# Mutating a minibinder against a DUF3788 protein

The target is a DUF3788 domain-containing protein from Chloroflexota.

Target sequence: MTDERLLDRNNPPEPELIRQLIGDEAFSLWEQVNQYLQKQYPDFQGGMTYYNAQRGWGQDYRKGAQRLCMLFPERGGLTAFLTLSQDGEEAAQARIRYFNARLRTLLNQPSALPQGRWLWMRLEDYTDLVSLKLLLEITSSYPK

Starting binder: HLSPEEKMAKLREARRLYVNQNRELMQLLRGTSDPQERRELRHALQVLYETFRQAARNIFGDEEGSEIAQAYYDLANN

Here is the predicted structure of the unmutated complex.
Amino acid sequence: MTDERLLDRNNPPEPELIRQLIGDEAFSLWEQVNQYLQKQYPDFQGGMTYYNAQRGWGQDYRKGAQRLCMLFPERGGLTAFLTLSQDGEEAAQARIRYFNARLRTLLNQPSALPQGRWLWMRLEDYTDLVSLKLLLEITSSYPK
Amino acid sequence: HLSPEEKMAKLREARRLYVNQNRELMQLLRGTSDPQERRELRHALQVLYETFRQAARNIFGDEEGSEIAQAYYDLANN
Repeated sequence: MTDERLLDRNNPPEPELIRQLIGDEAFSLWEQVNQYLQKQYPDFQGGMTYYNAQRGWGQDYRKGAQRLCMLFPERGGLTAFLTLSQDGEEAAQARIRYFNARLRTLLNQPSALPQGRWLWMRLEDYTDLVSLKLLLEITSSYPK
Repeated sequence: HLSPEEKMAKLREARRLYVNQNRELMQLLRGTSDPQERRELRHALQVLYETFRQAARNIFGDEEGSEIAQAYYDLANN
């Protein structure tokens, strides 16, 4: 596999393909974040979904039309995608000092949206997972 | 499976991340008297510790990893 993402719409990935793409260390993190989401957000259904030709396959956590987040395996790692509402963004900004440096940097970038933001959060070490857990706790009260 | 050297390298990095972020959050906690902010910071510290503990368990196994994580928790917070 030479692509950065799993882009073949006709080839839903098996766990071993995900492990091969992201590596053993990131696969441990992948398992931890999926187990966390399943335990803490049981009303959200997880499922491997093809997002589009640019982003490819990801594990989508949804409750009806409401998406909690989506996890995209990519070469050497994974990225969490979240859409923050205006209220969720404000709550996260008010608590920005609770997050690790990587998430603080992302929240300081300009948003492409007039209200709220799309957040593409690379997970490389467990402090990224800490920040994601805290962010989801803050923003799940303000669904978009 | 990891060699002992690889396990120690991973622990060293996991500990560095824990100590640094724990220090930052503790500084925030010491700097506020607002009860809601204090509750949120204590929760953030708890999430940090439990996530570090899981990282240690992934490196050394459940019992040894938990003992290691508890030892670093005690050092950082006592």

Every structure and outcome here is a computer prediction, not a laboratory measurement.

## Round 1: Q21Y

Q21Y scores far above the starting design and becomes the current lead. Gln21, on the binder's first helix, only grazes the target. Tyrosine packs against the target's Phe99, Asn100, Thr127 and Val130, and hydrogen-bonds to Ser131 and the backbone of Tyr98 and Asn100. A large ring with a polar tip seems well suited to this partly greasy, partly polar pocket.

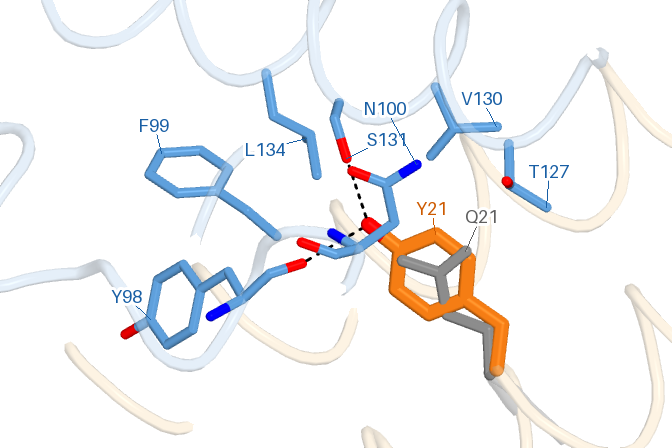
Q21Y, with the old side chain in gray, the new one in orange, and target residues including Phe99, Asn100 and Ser131 in blue. Throughout, dashed lines are the polar contacts of just the one model drawn; the text follows the consensus of the predictions, so the two can differ.

## Round 2: E24N, L25K, V47L and Q54Y

Together, E24N, L25K, V47L and Q54Y score far below the current lead. Beforehand, the binder's Glu24 forms a salt bridge with target Arg104, while its Leu25, Val47 and Gln54 rest against target Tyr98, the Val130 patch and Gln32, respectively. The mutant cannot be placed reliably on the target, so its contacts are unknown and no single mutation takes the blame.

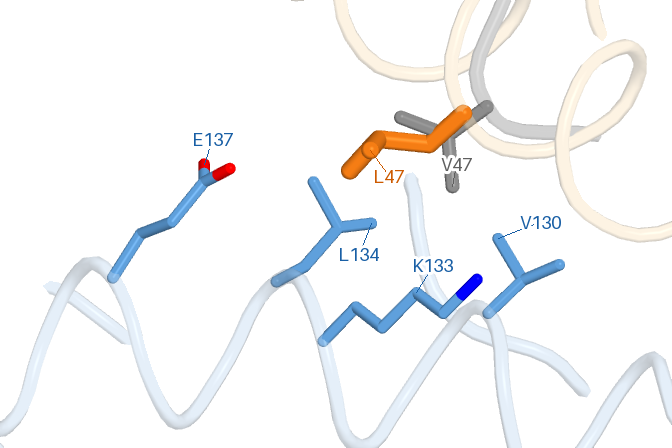
V47L beside target residues Val130, Lys133 and Leu134.

## Round 3: Y21G

Y21G lands far below the current lead. Glycine has no side chain to replace the tyrosine's packing and hydrogen bonds, and it makes no lasting target contact. The pocket is presumably left empty.

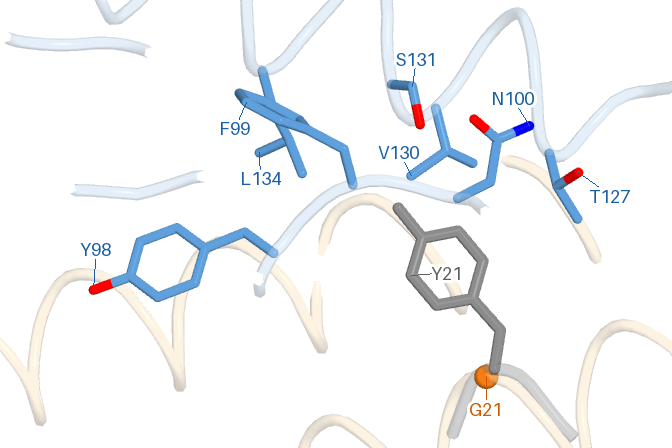
Y21G with target residues including Phe99, Asn100 and Thr127.

## Round 4: K10H, A44F, V47D and N58E

The combination of K10H, A44F, V47D and N58E scores far below the current lead, with no trustworthy binding pose. In the lead, Lys10 pairs with target Glu25, Asn58 sits by target Ser28, and Ala44 and Val47 both meet target Leu134. A bulky ring or a buried charge could disrupt that hydrophobic patch, but neither is tested alone.

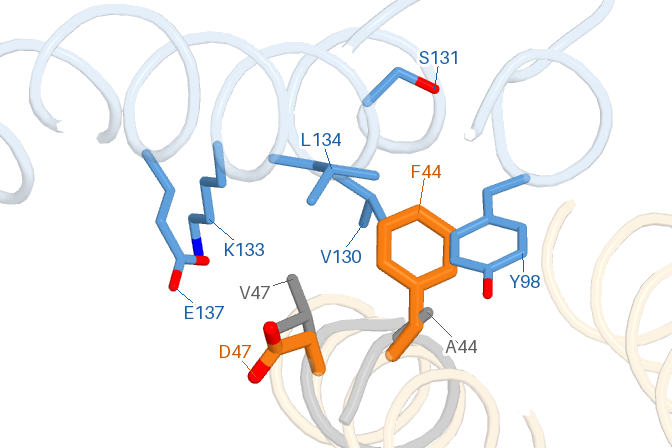
A44F and V47D near target residues Val130, Lys133 and Leu134.

## Round 5: E40D

With E40D, the design scores below the current lead. Glu40, on the binder's second helix, forms a salt bridge with target Arg95 and both hydrogen-bonds to and leans on target Tyr98. Aspartate keeps only the packing. It has the same charge but is one carbon shorter, so reach is the likely problem.

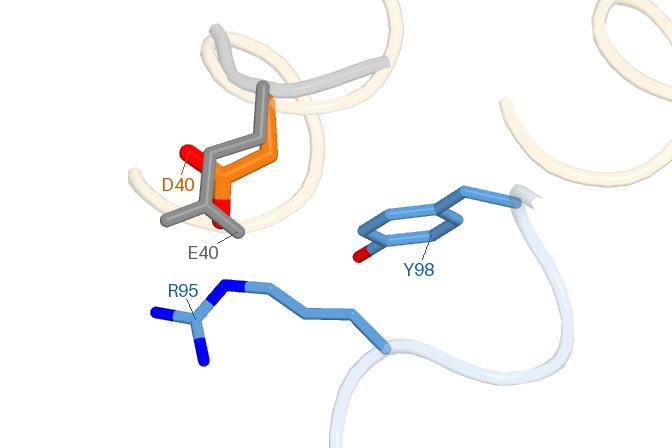
E40D next to target residues Arg95 and Tyr98.

## Round 6: L48V

L48V comes in below the current lead. On the binder's second helix, Leu48 presses against target Val130; the shorter valine loses that contact and shows a backbone hydrogen bond to target Tyr126. On the first helix, Lys10 loses its salt bridge, and Ala14 and Tyr18 lose backbone hydrogen bonds to that same target tyrosine, though Tyr18 now packs against it. Shrinking this side chain may shift how the binder sits.

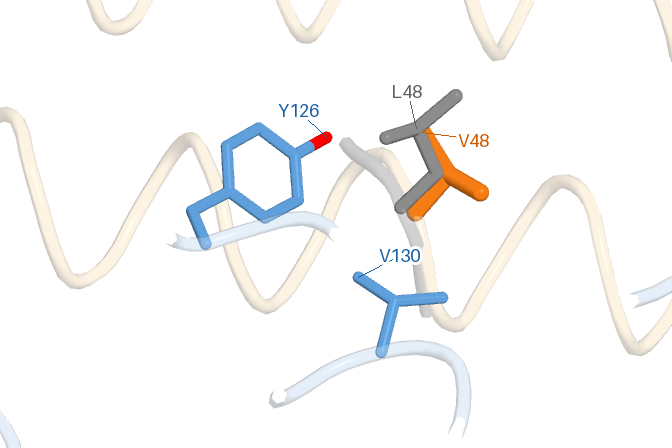
L48V with target residues Tyr126 and Val130.

## Round 7: Y21S

Y21S scores far below the current lead. Where tyrosine fills the pocket, serine merely brushes target Thr127, and the salt bridge from binder Glu24 to target Arg104 also disappears. A hydroxyl apparently achieves little without a ring to carry it inward.

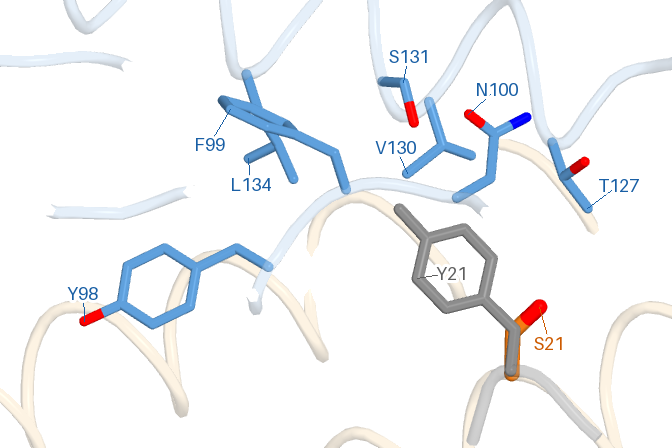
Y21S among target residues including Asn100, Thr127 and Ser131.

## Round 8: N20E, Y21F, N22H and T51D

Making N20E, Y21F, N22H and T51D puts the design below the current lead. Binder positions 20 and 22 have no stable target contact before or after. Phenylalanine at 21 still packs into the pocket but lacks tyrosine's hydrogen bonds.

On the binder's second helix, Asp51 turns threonine's hydrogen bond with target Lys133 into a salt bridge, while giving up packing on target Tyr126 and Leu129. The losses at either 21 or 51 could explain the drop.

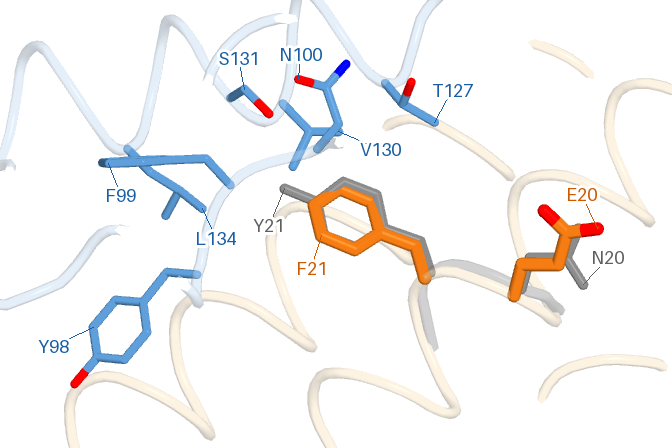
Y21F and N20E with target residues including Tyr98, Asn100 and Ser131.

## Round 9: L28D

L28D scores below the current lead. Both leucine and aspartate at this first-helix position lie against target Arg97, and no salt bridge forms despite the opposite charges. Leucine may simply be a better partner for the arginine's hydrocarbon stem.

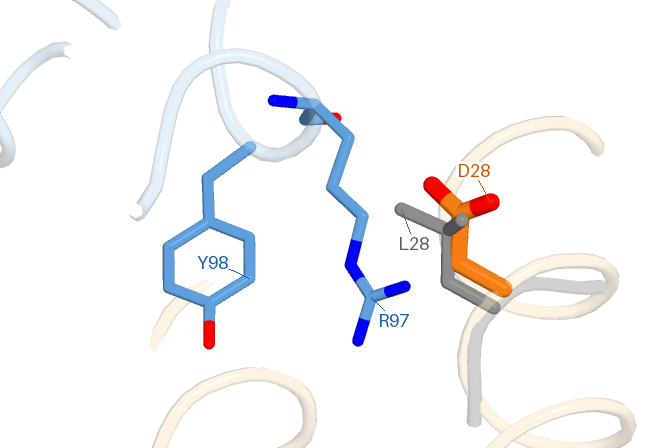
L28D beside target residues Arg97 and Tyr98.

## Round 10: A55H

A55H scores above the current lead and is carried forward alongside Q21Y. Like the alanine before it, this second-helix histidine packs against target Tyr126. Its ring may cover more of the tyrosine, although no new partner appears to explain the gain.

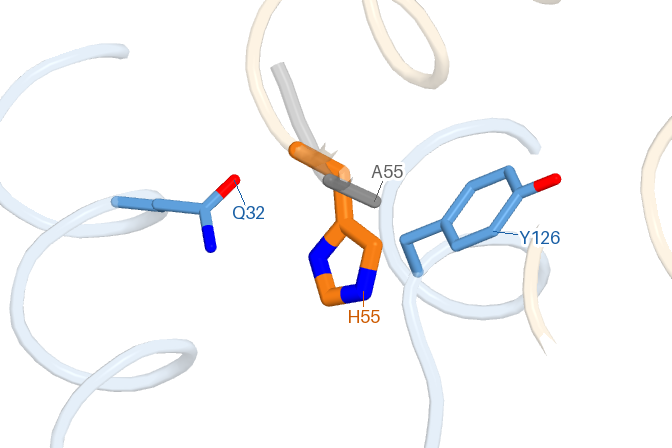
A55H with target residues Gln32 and Tyr126.

## Round 11: E5A, L41I, L45M and N58A

As a group, E5A, L41I, L45M and N58A score above the current lead, and all four are kept. Binder positions 5 and 45 still make no consistent target contact, 41 still rests on target Tyr98, and 58 only skims target Ser28 and Gln32 before and after.

Elsewhere, binder Leu28 takes over from Leu25 against target Tyr98, and binder Glu40 loses packing on target Arg95 while keeping the salt bridge. These small shifts do not explain the improvement or single out a mutation.

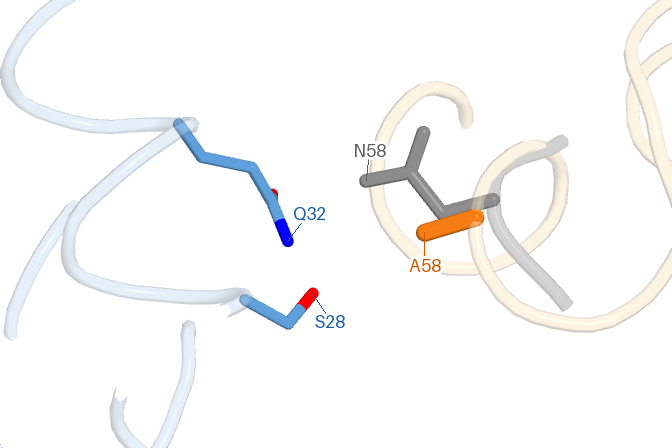
N58A near target residues Ser28 and Gln32.

## Round 12: K10N, A14L, L17M and T51F

The design with K10N, A14L, L17M and T51F falls far below the current lead. Binder Asn10 loses the salt bridge to target Glu25, Leu14 adds packing on target Tyr126, and Met17 keeps leucine's partners. Binder Phe51 packs broadly but cannot make threonine's hydrogen bond to target Lys133.

The salt bridge from binder Glu37 to target Arg97 also breaks, while binder His55 gains a hydrogen bond to target Gln32. Perhaps the added bulk cannot repay the lost polar contacts.

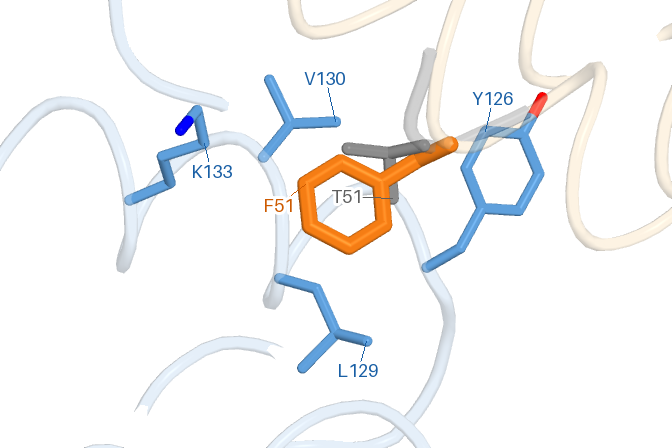
T51F with target residues Tyr126, Leu129, Val130 and Lys133.

## Round 13: L48Y

L48Y scores far below the current lead. The new tyrosine keeps leucine's contact with target Val130, adds target Thr127 and hydrogen-bonds to the backbone of target Tyr98. However, the binder's Tyr21 loses its hold on target Val130 and Ser131. The two binder tyrosines appear to compete for one pocket, so a residue can gain contacts at its neighbor's expense.

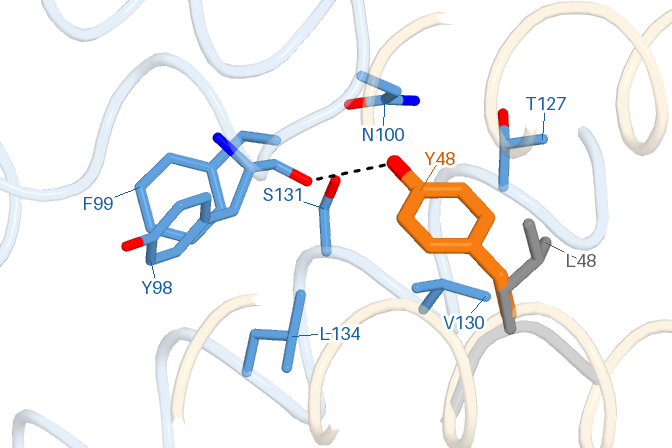
L48Y among target residues including Tyr98, Thr127 and Val130.

## Round 14: L28E

L28E ends up below the current lead. Glutamate forms a salt bridge with target Arg97 but drops leucine's contact with target Tyr98, which binder Leu25 picks up again. With both acidic replacements faring worse, hydrophobic packing seems more valuable here than charge pairing.

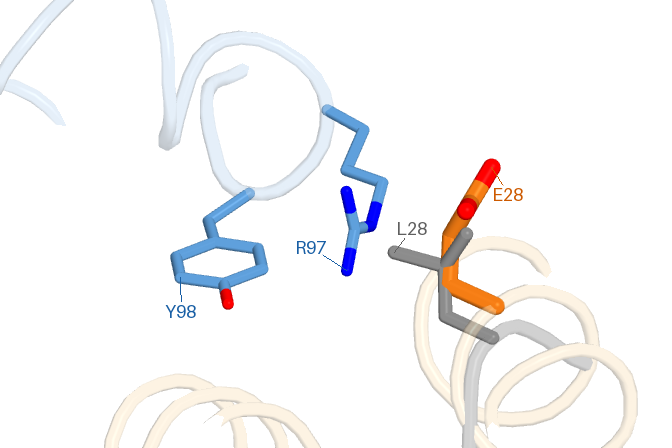
L28E next to target residues Arg97 and Tyr98.

## Round 15: A14M, Y18F, L48E and A58V

Combined, A14M, Y18F, L48E and A58V score far below the current lead. Binder position 14 loses its backbone hydrogen bond to target Tyr126, 18 keeps its own, and 48 gains a hydrogen bond to that residue. The binder's Val58 and His55 both engage target Gln32.

Meanwhile, the binder's Tyr21, Glu37 and Val47 lose, respectively, a hydrogen bond to target Asn100, a salt bridge to target Arg97 and packing on target Val130. Placing Glu48's charge against that hydrophobic valine is a plausible cause, but it is not isolated.

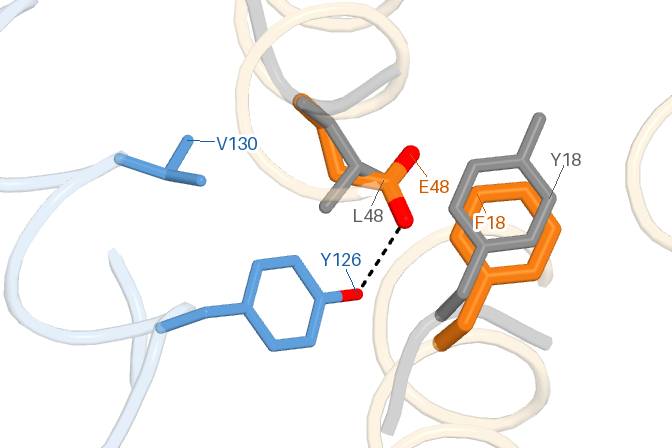
L48E and Y18F with target residues Tyr126 and Val130.

## Round 16: A14G

A14G scores about level with the current lead and is not adopted. Glycine preserves the backbone hydrogen bond to target Tyr126, suggesting that alanine's methyl group contributes little.

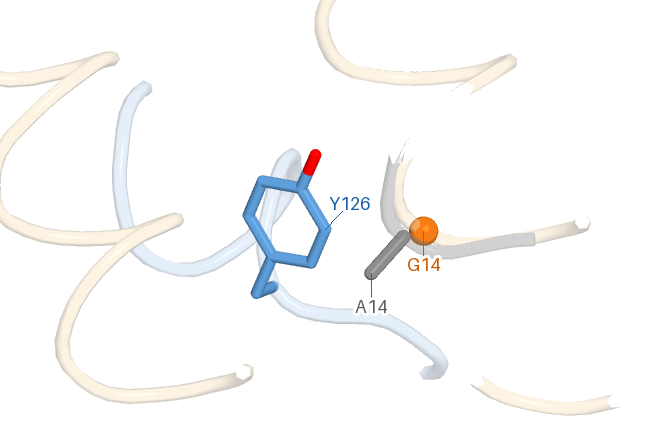
A14G beside target residue Tyr126.

## The final design

The best design is the one from round 11, carrying E5A, Q21Y, L41I, L45M, A55H and N58A. It scores far above the start, and its interface is predicted with confidence.

Final sequence: HLSPAEKMAKLREARRLYVNYNRELMQLLRGTSDPQERREIRHAMQVLYETFRQHARAIFGDEEGSEIAQAYYDLANN

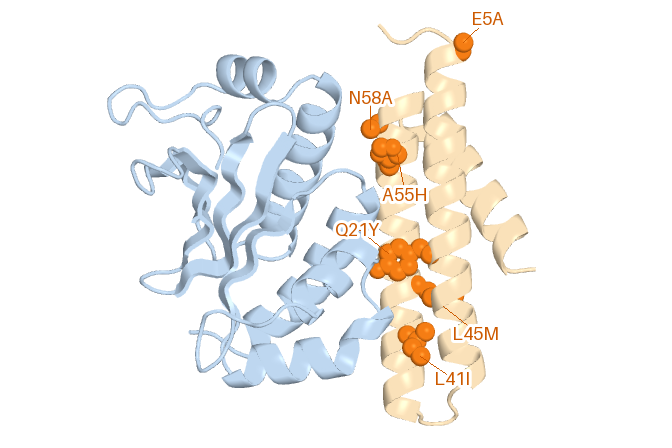
The final complex, with the target in pale blue, the binder in pale orange and the mutated side chains as orange spheres.

## What this target wants

Above all, the predictions favor tyrosine at binder position 21, where it combines packing with hydrogen bonds between the target's Phe99–Asn100 loop and the helix bearing Ser131. Glutamine, glycine and serine do far worse, and phenylalanine appears only in a combination that scores lower.

Nearby, they favor leucine at 48 over the smaller valine or bulkier tyrosine. The binder's Ala44, Val47 and Thr51 cover the same target helix, though none is varied alone. Target Tyr126 is surrounded by binder Leu17, Thr51, Phe52 and His55, with histidine preferred to alanine at 55.

Around target Arg95, Arg97 and Tyr98, the predictions favor glutamate's reach at 40 and a hydrophobic leucine at 28. The best design also retains salt bridges from its Lys10, Glu24 and Glu37.

For predicted binding, the changes to avoid are shortening the side chains at 21, 40 or 48, putting an acid at 28, and crowding the binder's Tyr21 with a second large ring at 48.